User: The target is an acyl carrier protein from Eisenbergiella, possibly a single domain of it.

Target sequence: METVQEKVIHLIQKIGVEEEVKPEASLMDDLGLESLQIYTMLSDLEILFSIRIPEKVLMRVDTVQDMVNEIQKILGVS

Starting minibinder: NNDDDDDEDRALFIIRLQLALVRAWRAAQARDDAEEAIDLILERIEAYEGEASPRDERLLRRYADRIKDAPTFEELERVLREFFRDLRAN

In silico complex, binder last:
């Protein structure tokens, strides 16, 4: 069973990110993801985990780790 | 410092708009209906126009015109990509 982090990284790689996806990498500045790609990925993650990510939470997301942490909080896992 | 509250309000506005548009676009993709995507996206843009700053309102109207003219999902995706980029930069 993939962890939350593994699933998030898998979706980023599916978008076409060729470099290694490190947890500390900024989604936009380091990985070069555009806003549409990030919001499409968010929609996929909401479906995958059966959650709804609050808008205020998204204001705090910059890195892969930020996204993973926020999803883990919603799911109640560490 | 007084700009911090306006910036947070705008950040929430563009997040809400972008989420609404992505959800509409993906629902239409699931049904393979590009005309539905255009209709739903334009409906969402119209709903958010009243809450937009004057600067963002002009951007919304400009992209509504481009979205109306998108003939395929591929073109619509490209227009949305540019729209989201410009919203972030605006």
């Amino acid at each position: 069973m993939e962890t939350v982090q593994e699933k998030v990284i898998h979706l980023i790689q599916k978008i076409g990110v060729e470099e290694e996806v490190k947890p500390e990498a900024s989604l936009m500045d380091d990985l070069g993801l555009e806003s549409l790609q990030i919001y499409t990925m968010l929609s996929d993650l909401e479906i995958l985990f059966s959650i709804r990510i609050p808008e205020k939470v998204l204001m705090r997301v910059d890195t892969v780790q930020d996204m993973v942490n926020e999803i883990q909080k919603i799911l109640g896992v560490s | 410092n007084n700009d911090d509250d306006d910036d947070e309000d705008r950040a929430l506005f563009i997040i809400r708009l972008q989420l609404a548009l992505v959800r509409a676009w993906r629902a239409a993709q699931a049904r393979d209906d590009a005309e539905e995507a255009i209709d739903l996206i334009l409906e969402r843009i119209e709903a958010y126009e009243g809450e937009a700053s004057p600067r963002d309102e002009r951007l919304l109207r400009r992209y509504a015109d481009r979205i109306k003219d998108a003939p395929t999902f591929e073109e619509l995706e490209r227009v949305l990509r540019e729209f989201f980029r410009d919203l972030r930069a605006n």

Where is the site?

Model: It is mostly helical, with the target's Leu36, Tyr39, Leu58 and Met59 offering hydrophobic surface near the acidic Glu34, Asp44, Glu46 and Glu55. The binder's first and fourth helices face it. Every structure here, and every gain, loss or neutral effect, is computed rather than measured.

User: The first candidate combines E8V and R81L. The binder's Glu8 rests against the target's Met59, and Arg81 forms a salt bridge with the target's Glu34. What happens?

Model: The predicted loss is large. Val8 still meets Met59, and Leu81 touches the target's Glu34 and Leu36, but the salt bridge goes, as does the hydrogen bond from the binder's Arg26 to the backbone of the target's Thr40. Neither edit can be blamed individually.

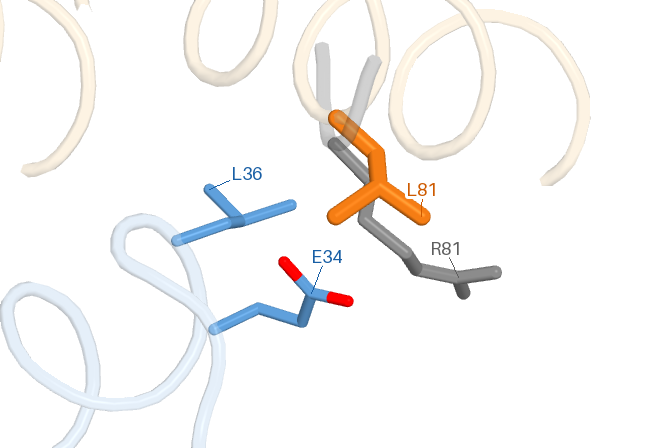
R81L beside the target's Glu34 and Leu36, with the old side chain gray, the new one orange and target residues blue. These views use one predicted model apiece and draw its polar contacts as dashes; the text follows the consensus of the predictions, so the two can differ.

User: What about E77T? The binder's Glu77 only grazes the target's Leu36.

Model: The predicted effect is neutral. Thr77 is just as peripheral, which probably explains it, although the binder's Leu80 loses contact with Leu36.

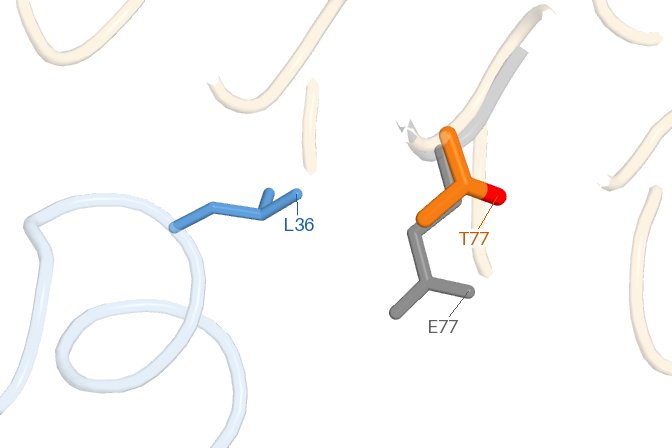
E77T near the target's Leu36.

User: Next come Q18W and R26T. The binder's Gln18 lies against the target's Tyr39, while Arg26 hydrogen-bonds to the target's Thr40 and Ser43 and pairs with Asp44.

Model: The modelled interface deteriorates sharply, and the binder cannot be placed reliably. Tryptophan may crowd Tyr39, and threonine cannot form the salt bridge, but their effects are inseparable here.

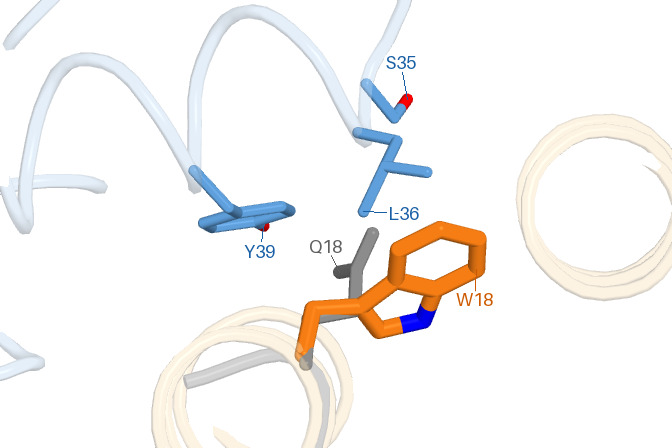
Q18W with the target's Ser35, Leu36 and Tyr39.

User: And R23F with R26F? Besides Arg26's polar links, this involves the binder's Arg23, which pairs with the target's Glu46 and lies against its like-charged Arg52.

Model: This is a large predicted loss, with no trustworthy arrangement of the complex. Aromatic rings likely make poor substitutes for positive charges facing acidic residues.

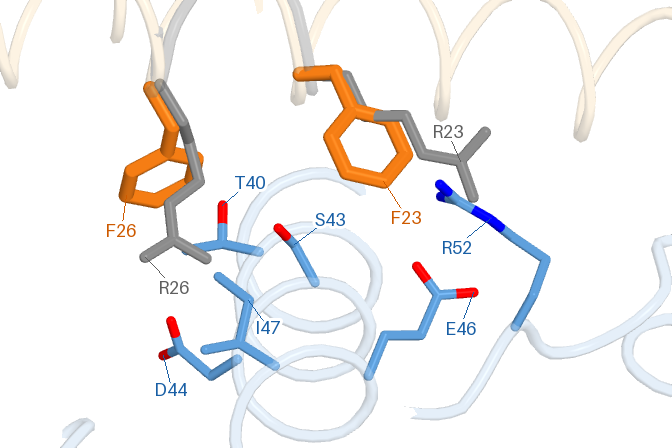
R23F and R26F laid onto the parent's pose, with the target's Thr40, Ser43, Asp44, Glu46, Ile47 and Arg52.

User: How does R81N fare, replacing the binder arginine paired with the target's Glu34?

Model: The modelled interface holds level. Asn81 touches Glu34 without a salt bridge, while a few contacts shift or disappear elsewhere. That charge pair appears dispensable, so its removal alone is unlikely to explain the first candidate.

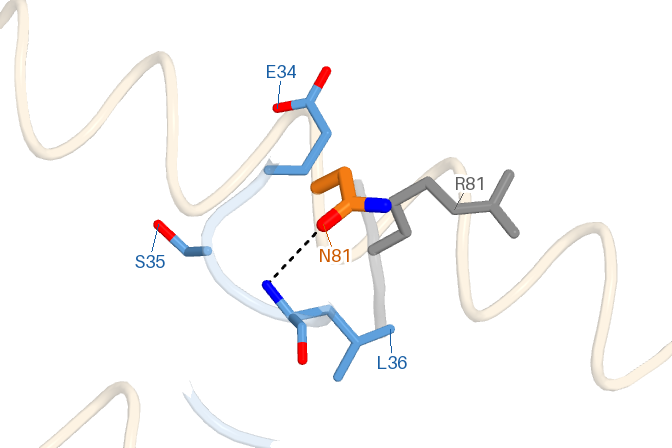
R81N with the target's Glu34, Ser35 and Leu36.

User: The binder's Leu80 sits against the target's Leu36. What does L80Y do?

Model: There is no predicted gain or loss. Tyr80 keeps that contact, so a ring seems to fit. The binder's Gln18 gains a hydrogen bond to the target's Ser35 and Arg26 reaches the target's Ile47, while the binder's Trp25 leaves Leu36.

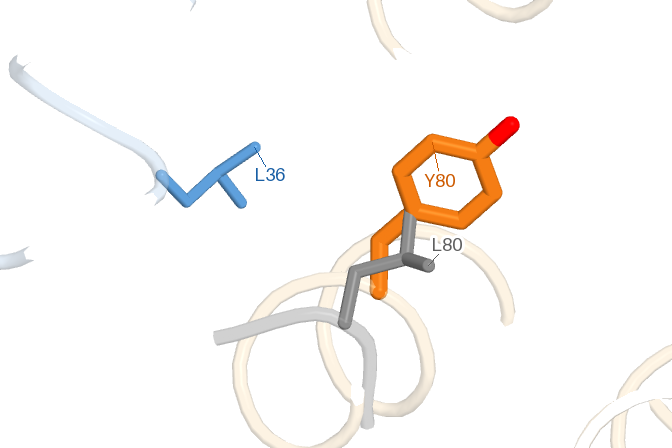
L80Y beside the target's Leu36.

User: What about L12I? The binder's Leu12 touches the target's Glu55, Lys56 and Met59.

Model: The predicted effect is neutral. Ile12 retains only Met59, and some contacts lapse elsewhere. Possibly in compensation, the binder's Glu8 pairs with Lys56 and its Ala11 settles against Met59.

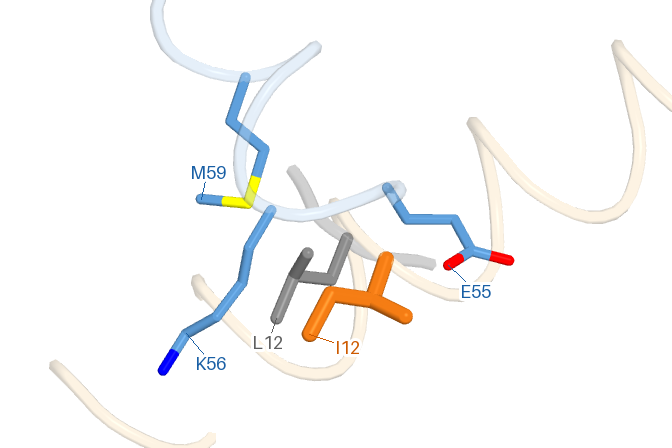
L12I with the target's Glu55, Lys56 and Met59.

User: The next candidate has V22W and R88V. The binder's Val22 contacts the target's Tyr39, and Arg88 the target's Met28.

Model: The predicted effect is strongly negative, and the binder's position becomes uncertain. Tryptophan may be too bulky beside Tyr39, though the shortening at 88 could contribute.

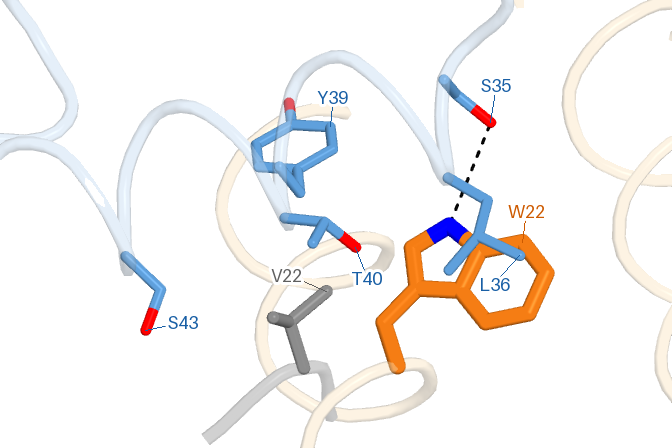
V22W among the target's Ser35, Leu36, Tyr39, Thr40 and Ser43.

User: And E8W, where the binder's glutamate meets the target's Met59?

Model: The modelled interface is essentially unchanged. Trp8 also lies against Met59 and finds no new partner, suggesting that this position needs no negative charge and gains little from bulk.

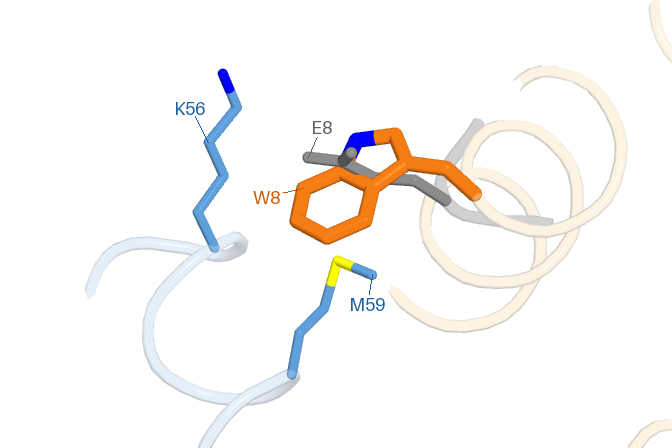
E8W near the target's Lys56 and Met59.

User: What does L80I do to the binder leucine that contacts the target's Leu36?

Model: It brings a predicted loss. Ile80 still touches Leu36, but the binder's Phe84 parts from the target's Tyr39, and Arg23 from the target's Arg52. Since tyrosine is tolerated, branching close to the helix backbone may be the difficulty.

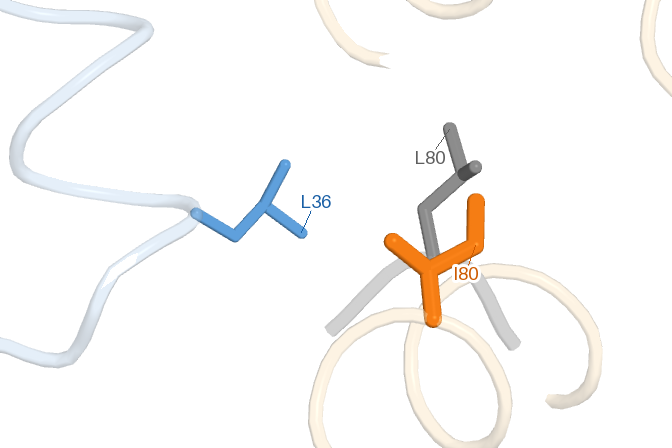
L80I beside the target's Leu36.

User: How about L12D, at the binder leucine touching the target's Glu55, Lys56 and Met59?

Model: The modelled interface deteriorates. Asp12 makes no lasting contact with the target. Unlike leucine or isoleucine, a short acid probably cannot cover Met59, and Glu55 may repel it.

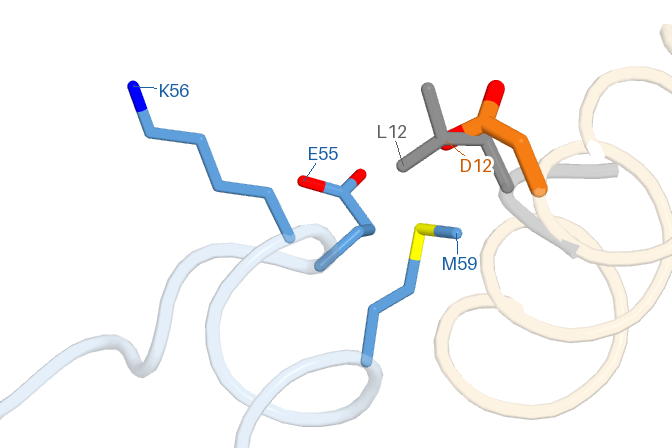
L12D with the target's Glu55, Lys56 and Met59.

User: Then there is E77F, at the binder glutamate that skims the target's Leu36.

Model: The predicted loss is large. Phe77 does settle against Leu36, but the binder's Trp25 and Leu80 both lose that residue, and its Leu19 loses the target's Leu58. The ring may displace existing packing, so an added contact need not help.

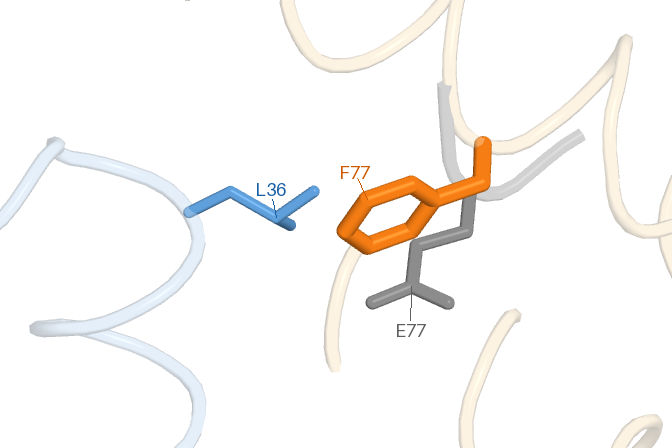
E77F beside the target's Leu36.

User: What about A11K with V22A? The binder's Ala11 brushes the target's Met59, and Val22 rests on the target's Tyr39.

Model: The predicted effect is positive, and this candidate becomes the parent. Lys11 lies against Met59, while Ala22 touches the target's Tyr39 and Thr40. The binder's Trp25 loosens from the target's Leu36, and Arg26 gives up its backbone hydrogen bond to Thr40. Alanine may let the helix sit closer, and lysine's long stem may cover Met59, but neither edit is tested alone.

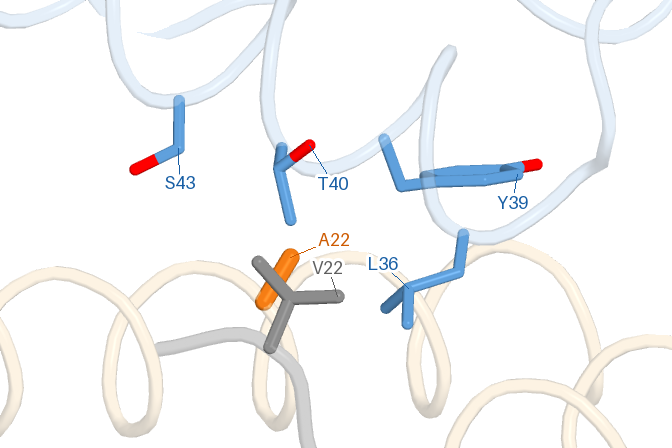
V22A among the target's Leu36, Tyr39, Thr40 and Ser43.

User: On that parent, what does R88E do? The binder's Arg88 contacts the target's Met28.

Model: The modelled interface stays about level. Glu88 instead touches and hydrogen-bonds to the target's Ser35, apparently an even trade.

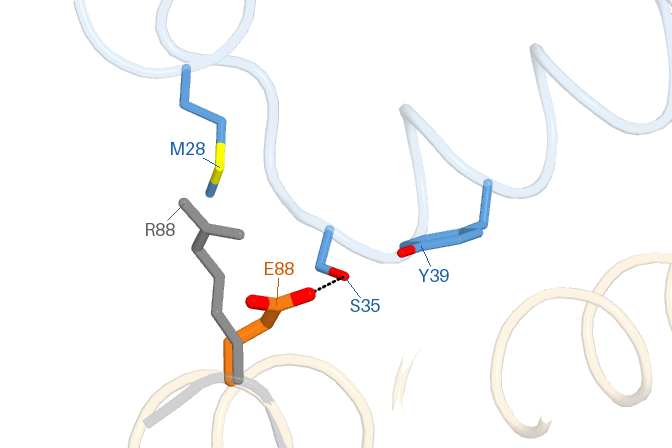
R88E with the target's Met28, Ser35 and Tyr39.

User: Next are R16V and L19A. In this parent, the binder's Arg16 pairs with the target's Glu55, and Leu19 nestles among the target's Tyr39, Leu42 and Leu58.

Model: The predicted effect is negative. Val16 hardly reaches Glu55, and Ala19 touches Tyr39 and Glu55 but neither leucine. The binder's Arg23 picks up a salt bridge to Glu55, while Glu8 and Leu12 each shed a contact. An underfilled hydrophobic patch is a plausible cause, though Arg16's removal may matter too.

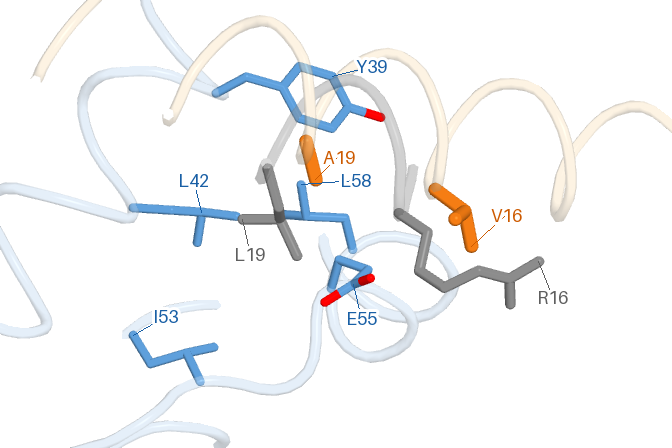
R16V and L19A with the target's Tyr39, Leu42, Ile53, Glu55 and Leu58.

User: And L19M, at the same binder leucine among the target's Tyr39, Leu42 and Leu58?

Model: The modelled interface improves, making this the new parent. Met19 has the same partners, so the contacts alone do not explain the gain. Its flexible, unbranched chain may fit them more snugly.

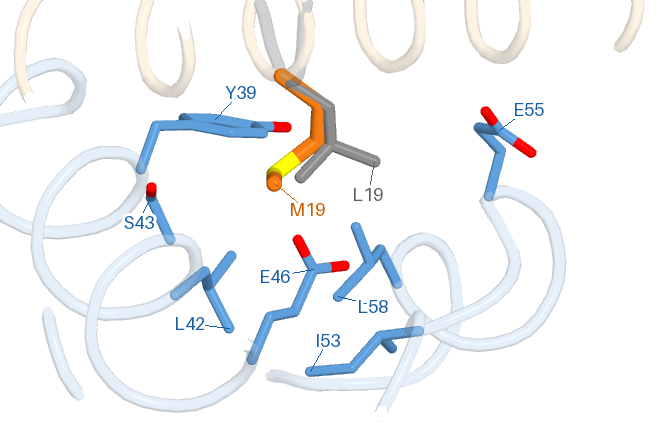
L19M with the target's Tyr39, Leu42, Ser43, Glu46, Ile53, Glu55 and Leu58.

User: What about E77R? The binder's Glu77 is still at the fringe of the target's Leu36.

Model: The predicted effect is neutral. Arg77 remains marginal too, suggesting that charge matters little here, provided the side chain does not intrude as phenylalanine seems to.

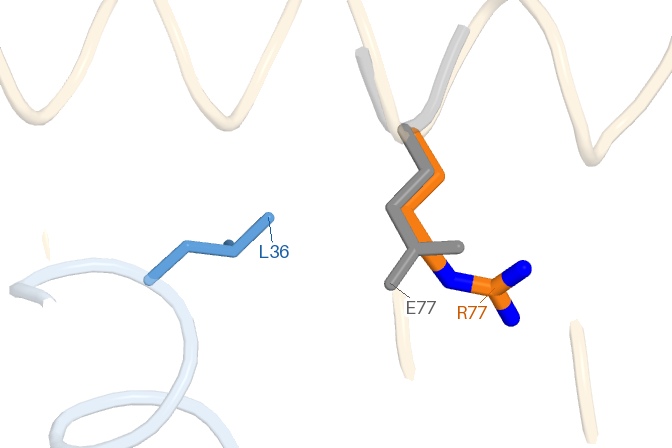
E77R near the target's Leu36.

User: How does R88E fare with Met19 present? The binder's Arg88 still meets the target's Met28.

Model: Again, neither gain nor loss is predicted. Glu88 makes the same switch to a hydrogen bond with the target's Ser35, so either charge appears acceptable.

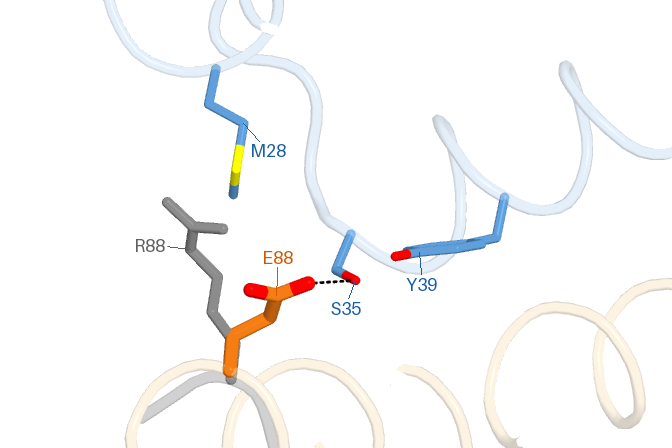
R88E beside the target's Met28, Ser35 and Tyr39.

User: And W25R with R26N? The binder's Trp25 lightly touches the target's Leu36 and Thr40, while Arg26 lies against Thr40 and pairs with the target's Asp44.

Model: The modelled interface deteriorates greatly. Arg25 finds no stable partner. Asn26 hydrogen-bonds to the target's Ser43 and Asp44 and touches Ile47, but the salt bridge is gone. Contacts shift elsewhere, with the binder's Leu80 leaving Leu36 and Phe84 leaving the target's Ser35. The new hydrogen bonds may not replace the charge pair, although losing tryptophan could also hurt.

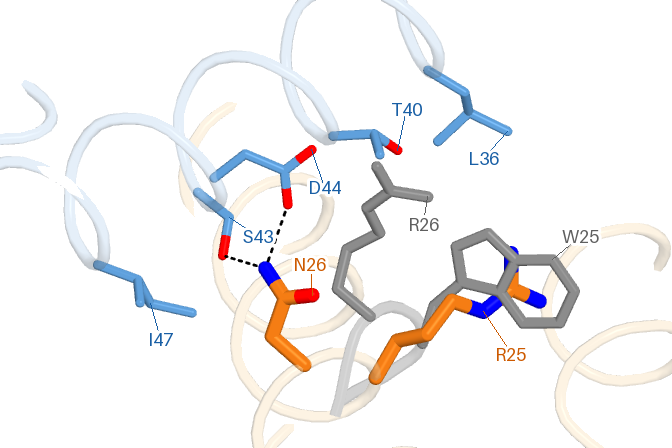
W25R and R26N with the target's Leu36, Thr40, Ser43, Asp44 and Ile47.

User: Which design comes out best overall?

Model: The one carrying A11K, V22A and L19M. Its predicted gain over the start is large, and its interface is modelled with confidence.

Final sequence: NNDDDDDEDRKLFIIRLQMALARAWRAAQARDDAEEAIDLILERIEAYEGEASPRDERLLRRYADRIKDAPTFEELERVLREFFRDLRAN

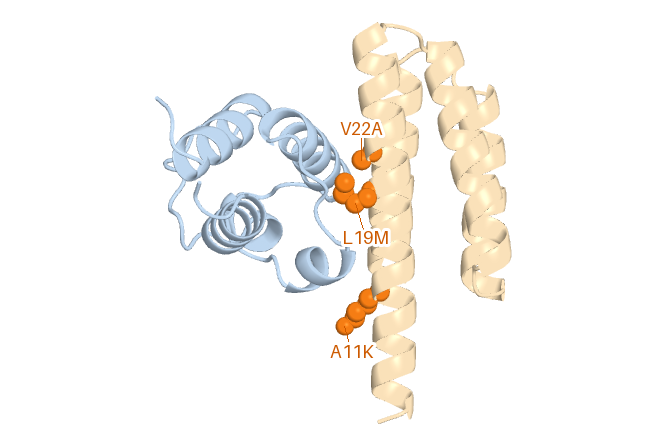
The whole final complex, with the target pale blue, the binder pale orange and side chains that differ from the start as orange spheres.

User: What does this target want from a binder?

Model: The predictions favor hydrophobic packing flanked by charge pairs. On the binder's first helix, methionine at 19 suits the target's Tyr39, Leu42 and Leu58, while Ile15 and a hydrophobic residue at 12 cover the target's Met59. Gln18 hydrogen-bonds to Tyr39, and a small residue at 22 fits beside it. Ala22's benefit is seen only together with Lys11, which is not among the final model's main contacts.

They also favor keeping the binder's Arg23 and Arg26 opposite the target's Glu46 and Asp44. Every candidate replacing Arg26 shows a large predicted loss, though each carries a second edit.

On the fourth helix, the binder's Phe84 spans the target's Ser35, Leu36 and Tyr39, with leucine or tyrosine at 80 against Leu36. Binder positions 8, 81 and 88 accept some single edits, although E8V with R81L brings a large predicted loss.

The predictions argue against aspartate at 12, phenylalanine at 77 and isoleucine at 80. From paired edits, they more tentatively discourage alanine at 19 and tryptophan at 18 or 22.